# A helical minibinder against a Chloroflexota ATP-binding protein

A tryptophan sits beside a run of lysines on this ATP-binding protein from Chloroflexota, at the edge of a helical surface rich in leucine and alanine. The binder is a 63-residue miniprotein. Nothing here is measured in a lab: structures and outcomes alike are computed predictions.

Target: MNRPSLILISGAPGTGKTYLARRLAEELPVVVLEKDAIKETLFDAVGEGDSEWSKKLGGATFALLRMLVESHLKAGQSVVAESTFQPEFDAPLLECMRERFDFGVLELHCHTDADTALSRYVQRIDSDDRHVGHLAGMSRDVHVEELRERFGSYGPLAAGKELIRIDTTDFSRVDYAAIVERVRAAIDSGGGS

Starting binder: MKKRETILKLIVLFFIILMKYNGENDEEALKKLIKRIKKMSDDSLRKYLDEFIDEIAKIYYRD

Folding the sequences together gives this model.
Amino acid sequence: MNRPSLILISGAPGTGKTYLARRLAEELPVVVLEKDAIKETLFDAVGEGDSEWSKKLGGATFALLRMLVESHLKAGQSVVAESTFQPEFDAPLLECMRERFDFGVLELHCHTDADTALSRYVQRIDSDDRHVGHLAGMSRDVHVEELRERFGSYGPLAAGKELIRIDTTDFSRVDYAAIVERVRAAIDSGGGS
Amino acid sequence: MKKRETILKLIVLFFIILMKYNGENDEEALKKLIKRIKKMSDDSLRKYLDEFIDEIAKIYYRD
């Protein structure tokens, strides 16, 4: 029986999760779900707003992400989910999924120091690479301060052999090929890890 | 025009999510919903989608 795998890509904003997620989507025959891409679809459909609206759409985004992940796993299909997972909210949800059906877990946790992540985050805002809806009508300084306060709250959800920590401080030192092959092994073996 | 199709799909997905959250699996209710929303105006559809987003926000409220 081929058991599906859930591949999690976690980490704070600015830690390189999106690049890794897109690298996997290019190199592996696996669906990659990006939380921010879903949220941007919602912004495009219903418009942007203030912080309260952004949090409502964030809630809707997580509901959609969970449904899509579960649909893949129920169909016996491995899937990658990239998000700003927070253990306080997301660890209980993962445990609930483990009780309901059988799947393997591999978490790729991207991390770097706060200053590096914040610098990258600011650069994205300043270069217009960030969808305007995510700004929620707030200044860059407000976003930076909120990220600084929450920086330690972004995963990981898994531990032990289910977790690979990826230091992304220097992207040129990241062995993306090895990570891709580890994910391929998880997908091909049906989640035996 | 494609915005209408996106709104229709989102309403269906959120309806399914809310049914599952409430422990329900009512395929006939889903079929009736689909028939109903296909007849609604764009303005009514947008208001209806906002109601689903508000209901989801009672369960999940986060960035």

The binder meets the target with helix 1, helix 3 and a C-terminal tail. Each trial changes the best binder so far, called the reference.

## The tail and its neighboring helices

Trial 1 makes F14L/Y61P. Binder Phe14 rests on target Ala60 and Leu64, and binder Tyr61 lies along target Glu52, Lys55 and Lys56. The predicted outcome is a large decline in binding. No reliable pose emerges. Leucine offers less surface and proline constrains the tail's backbone, so either could be responsible.

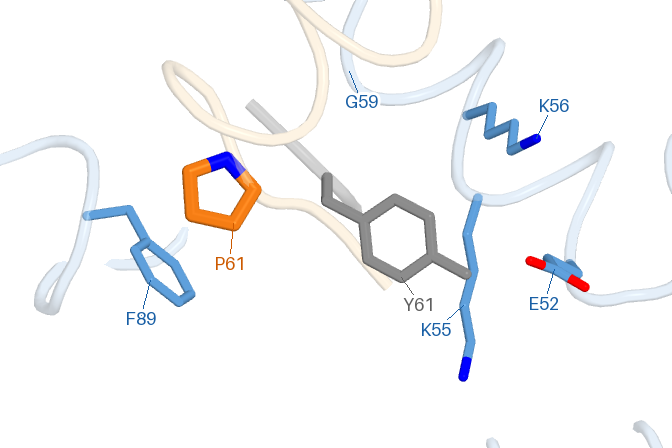
Y61P near target Glu52, Lys55 and Lys56, with the old side chain gray, the new one orange and target residues blue. Throughout, dashed lines are the polar contacts of just the one model drawn; the text follows the consensus of the predictions, so the two can differ.

Trial 2 is R62H. Binder Arg62 forms a salt bridge with target Asp90, hydrogen-bonds to Gln86, packs against Phe62 and Phe89, and pairs its backbone with those of Lys55 and Gly59. The change greatly weakens predicted affinity. The model cannot place the binder with confidence, plausibly because histidine, shorter and mostly neutral, cannot reach past the rings to pair with the aspartate.

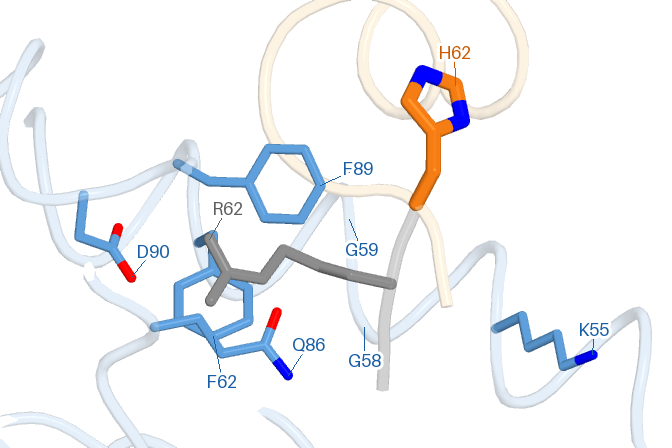
R62H among target Phe62, Gln86, Phe89 and Asp90.

Trial 3 combines I7L/R62H, altering the same arginine and binder Ile7, which only grazes target Ala45. This binder is predicted to stick far worse than the reference. Its pose is again uncertain. R62H alone does as much, so little can be learned about Leu7.

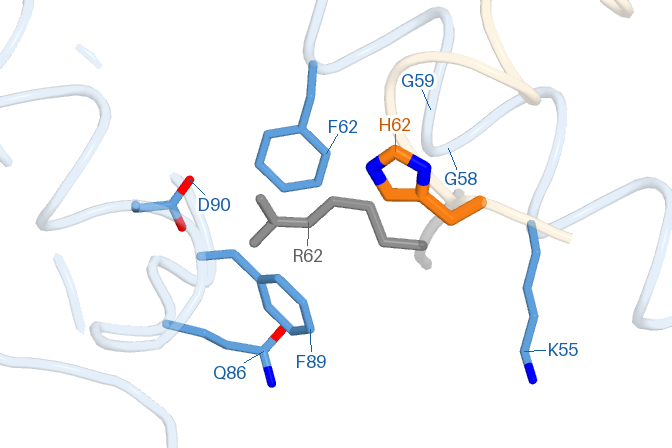
R62H, overlaid on the earlier design's pose, near target Phe62, Phe89 and Asp90.

Trial 4 makes I53F/Y61L. Binder Ile53 nestles against target Trp53, Lys56 and Leu57, while binder Tyr61 covers target Glu52, Lys55 and Lys56. Predicted binding goes down sharply. No dependable pose remains. A ring may crowd position 53, or leucine may poorly replace tyrosine's flat face.

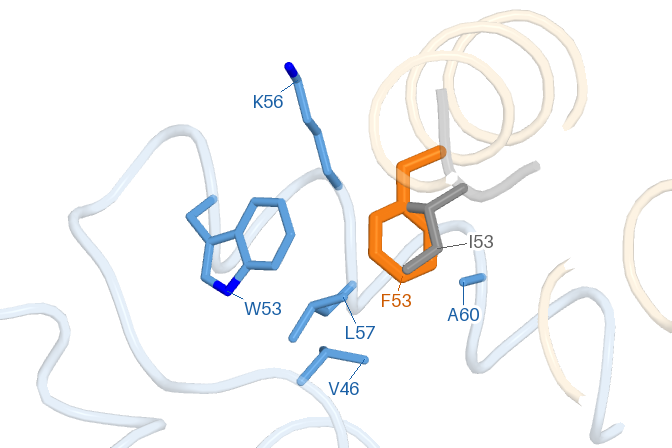
I53F beside target Trp53, Lys56 and Leu57.

## Helix 1 and helix 3

Trial 5 evaluates M19Q, at a binder position with no steady target contact. This binder is predicted to bind more strongly than the reference, and replaces it. Gln19 makes no steady contact either, so the interface does not explain the gain. A polar side chain may simply suit this part of the binder's fold.

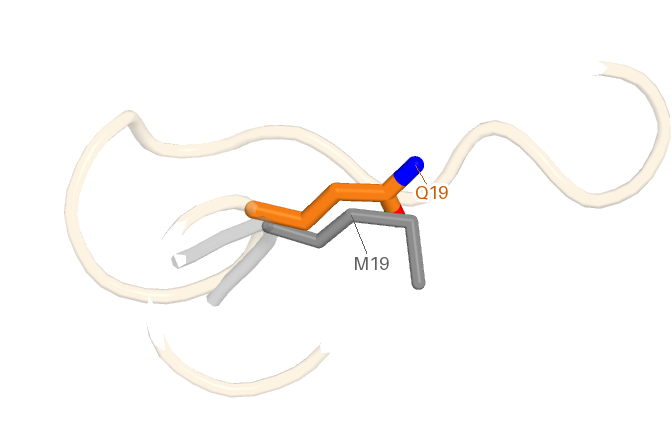
M19Q, with no target residue close enough to draw.

Trial 6 makes F14N/R46E. Binder Phe14 covers target Ala60 and Leu64, and binder Arg46 leans on target Val46 and hydrogen-bonds to its backbone. The computed outcome is a steep decline. The binder has no trustworthy pose. Asparagine is a poor match for a nonpolar patch, and glutamate cannot donate arginine's hydrogen bond, but the effects cannot be separated.

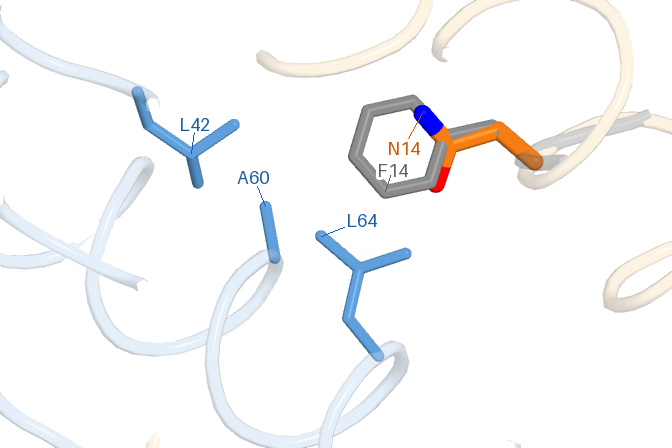
F14N, overlaid on the earlier design's pose, near target Leu42, Ala60 and Leu64.

Trial 7, I56V, trims binder Ile56, which packs against target Ala60 and Ala63. This greatly weakens modelled affinity. Val56 only brushes those alanines and Gly59. In the tail, Tyr60 loses target Phe62 and Arg66, and Tyr61 loses target Lys56, although Arg62 gains packing on target Phe89. Such a low surface probably needs the binder to supply the bulk, and one methylene may help seat the tail.

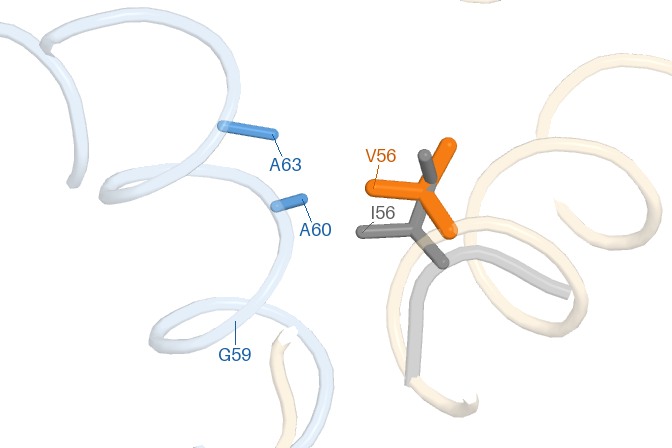
I56V facing target Gly59, Ala60 and Ala63.

Trial 8, I53V, trims the binder isoleucine lying against target Trp53, Lys56 and Leu57. The variant is expected to stick far worse than the reference. No convincing pose is found. Valine keeps the branching and nonpolar character, which suggests that filling the space is what matters.

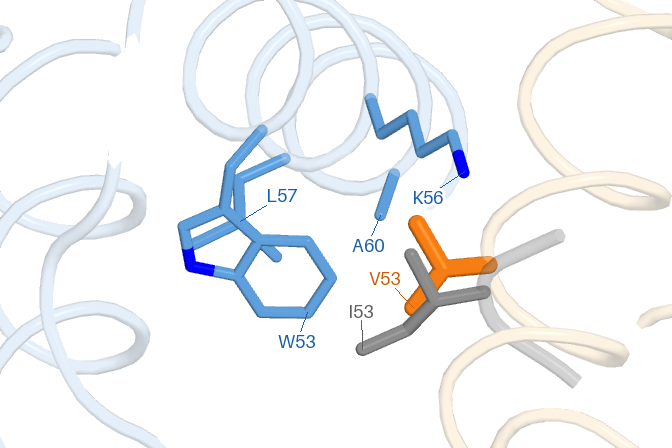
I53V beside target Trp53, Lys56 and Leu57.

Trial 9 is K20A. Binder Lys20 sits near target Lys74, a like charge. Computed binding falls a long way. Ala20 has no steady contact, and binder Arg62 gains packing on target Phe89. Removing a repulsion would normally help, so the contacts leave this loss unexplained.

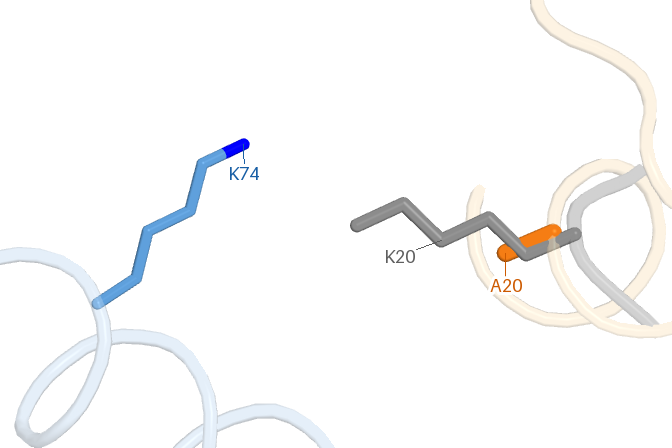
K20A near target Lys74.

Trial 10 evaluates L13M/Y60N. Binder Leu13 packs on target Leu64 and Met67; binder Tyr60 touches target Gly59, Phe62 and Ala63 and hydrogen-bonds to Arg66. This binder is predicted to bind about as strongly as the reference, which stays. Met13 keeps leucine's partners, while Asn60 retains only Gly59, hydrogen-bonding to its backbone. Binder Phe14 and Ile16 pick up target Leu42 and Met67, respectively, and binder Ile56 loses target Ala63. Gains along helix 1 may offset losses near the tail.

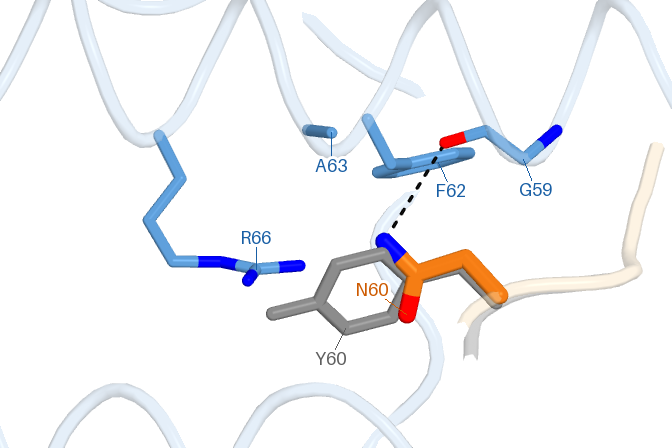
Y60N near target Gly59, Phe62, Ala63 and Arg66.

Trial 11 makes L13R, putting a charge where binder Leu13 meets target Leu64 and Met67. The predicted outcome is a large decline. Arg13 finds no steady partner, the pose shifts, and binder Lys3 and Arg46 let go of target Ala45 and Val46. The cost of burying a charge on this nonpolar patch is the likely cause.

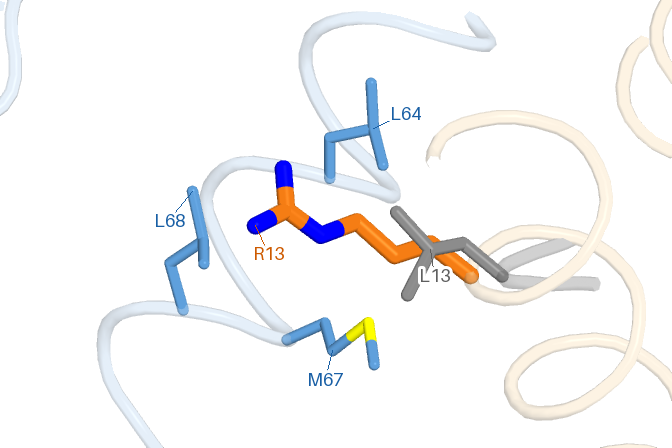
L13R facing target Leu64, Met67 and Leu68.

Trial 12 pairs K3M/L13M. Binder Lys3 rests on target Ala45, and binder Leu13 on target Leu64 and Met67. The pair improves predicted affinity and is carried forward. Met3 reaches target Asp44 as well as Ala45, Met13 keeps leucine's partners, and binder Phe14 adds target Leu42, while binder Asp63 loses a backbone hydrogen bond with target Lys39. Flexible, nonpolar methionines may seat helix 1 more snugly, though neither change can be credited alone.

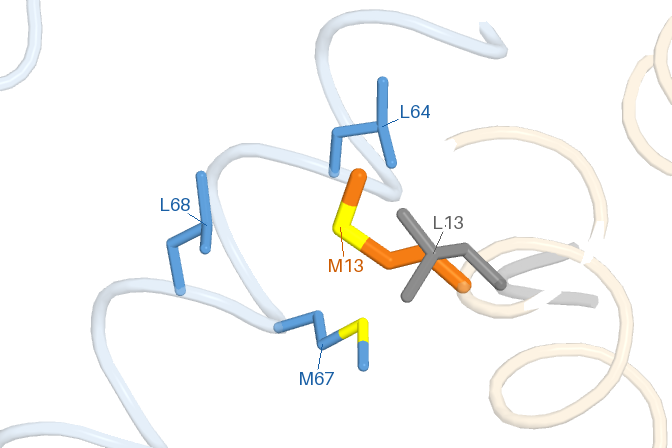
L13M facing target Leu64, Met67 and Leu68.

## The tail and the tryptophan edge

Trial 13 is R62A. In the current reference, binder Arg62 pairs with target Asp90, packs on Phe62 and bonds to the backbone of Lys55. The variant is predicted to stick worse than the reference. It adopts a different pose, in which Ala62 touches target Lys55 and its backbone hydrogen-bonds to Lys39 and Ser54. These contacts apparently do not replace the arginine's charged anchor.

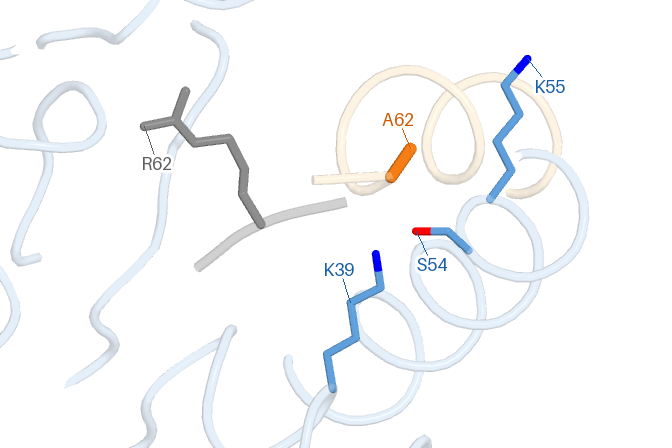
R62A near target Lys39, Ser54 and Lys55, with the old binder overlaid on the new pose.

Trial 14 is D50K, where binder Asp50 scarcely reaches target Val46 and Trp53. Predicted binding goes up, and this becomes the reference. Lys50 packs on both residues, probably because its long hydrocarbon stem can lie along the tryptophan ring. Elsewhere, binder Ile7 settles on target Ala45, and binder Lys20 forms a salt bridge with target Glu70, though it also nears the positive Arg100.

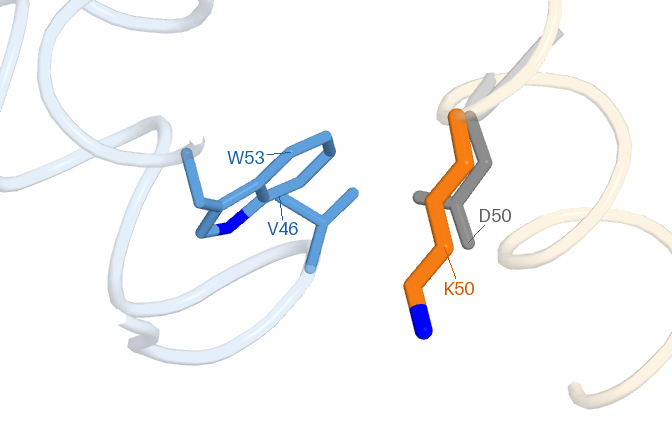
D50K beside target Val46 and Trp53.

Trial 15 evaluates K50M, replacing that binder lysine against target Val46 and Trp53. This binder is expected to bind about as strongly as the reference, so lysine stays. Met50 covers the same residues, suggesting that a long side chain matters more here than a positive charge.

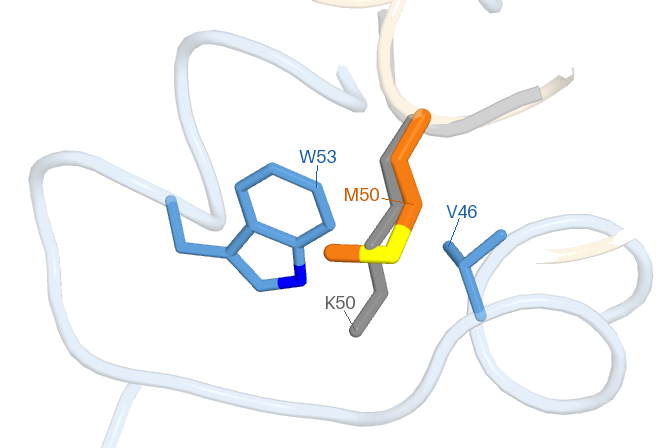
K50M beside target Val46 and Trp53.

## Phe14 and the binder's arginines

Trial 16 makes F14A/R62N. Binder Phe14 now spans target Leu42, Ala60 and Leu64; binder Arg62 engages target Lys55, Gly59, Phe62 and Asp90. The modelled outcome is a severe decline. Neither new residue holds a steady contact. Binder Tyr61 leaves target Glu52 and bonds to the backbones of Lys55 and Gly59, while binder Tyr60 loses target Ala63 and Arg66. Both short replacements probably fail to reach their partners, but their shares of the loss are unknown.

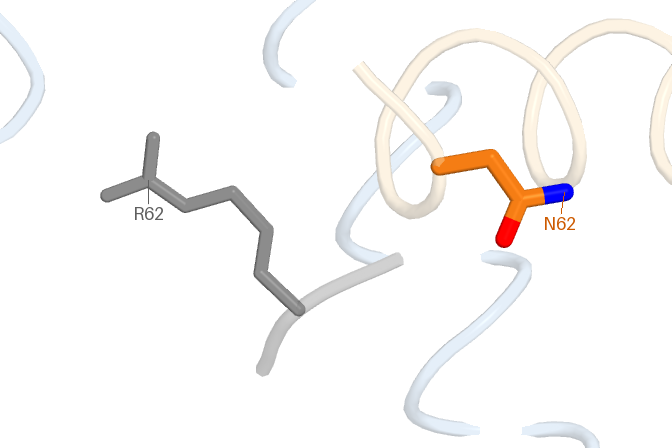
R62N, with the old binder overlaid on the new pose and no target residue close enough to draw.

Trial 17 combines F14Q/R46Y. Binder Phe14 covers the same nonpolar patch, and binder Arg46 hydrogen-bonds to the backbone of target Ala45. The pair greatly weakens predicted affinity. The binder cannot be placed reliably. A polar amide may suit the patch poorly, or tyrosine may miss arginine's backbone contact.

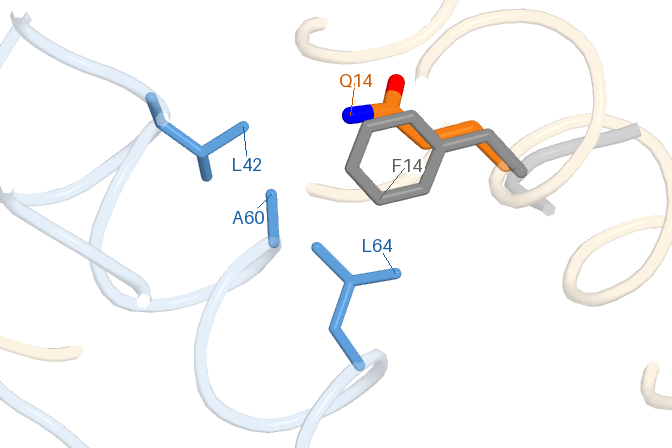
F14Q near target Leu42, Ala60 and Leu64.

## What the target wants

The best design comes from trial 14 and carries K3M/L13M/M19Q/D50K. It is predicted to bind far better than the start, with a confidently modelled interface.

Final binder: MKMRETILKLIVMFFIILQKYNGENDEEALKKLIKRIKKMSDDSLRKYLKEFIDEIAKIYYRD

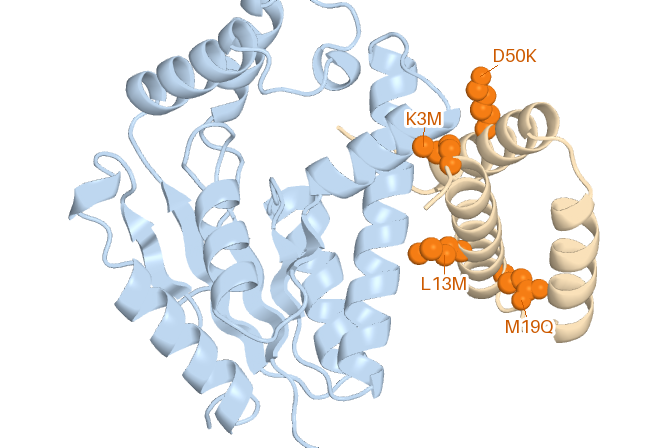
The final complex, with the target pale blue, the binder pale orange and side chains that differ from the start as orange spheres.

The predictions favor nonpolar side chains along binder helix 1, where Leu10, Met13, Phe14 and Ile17 cover target Leu42, Ala60, Ala63, Leu64 and Met67. Position 13 accepts leucine or methionine but not arginine. Phe14 seems worth keeping, although it is only ever replaced alongside another change.

On helix 3, they favor isoleucine at 53 and 56, and a long side chain, lysine or methionine, at 50 against target Val46 and Trp53. In the tail, they favor Arg62 reaching past target Phe62 to Asp90. The evidence for Tyr61 comes only from paired changes, and Tyr60 can give way to asparagine, at least alongside L13M. Binder Asp54 and Asp63 pair with target Lys56 and Arg150, but neither is tested.

Glutamine at binder position 19 and lysine at 20 are also favored, for reasons the contacts do not settle. The changes to avoid are a charge at 13, alanine at 20, a shorter residue at 62, and even the small step from isoleucine to valine at 53 or 56.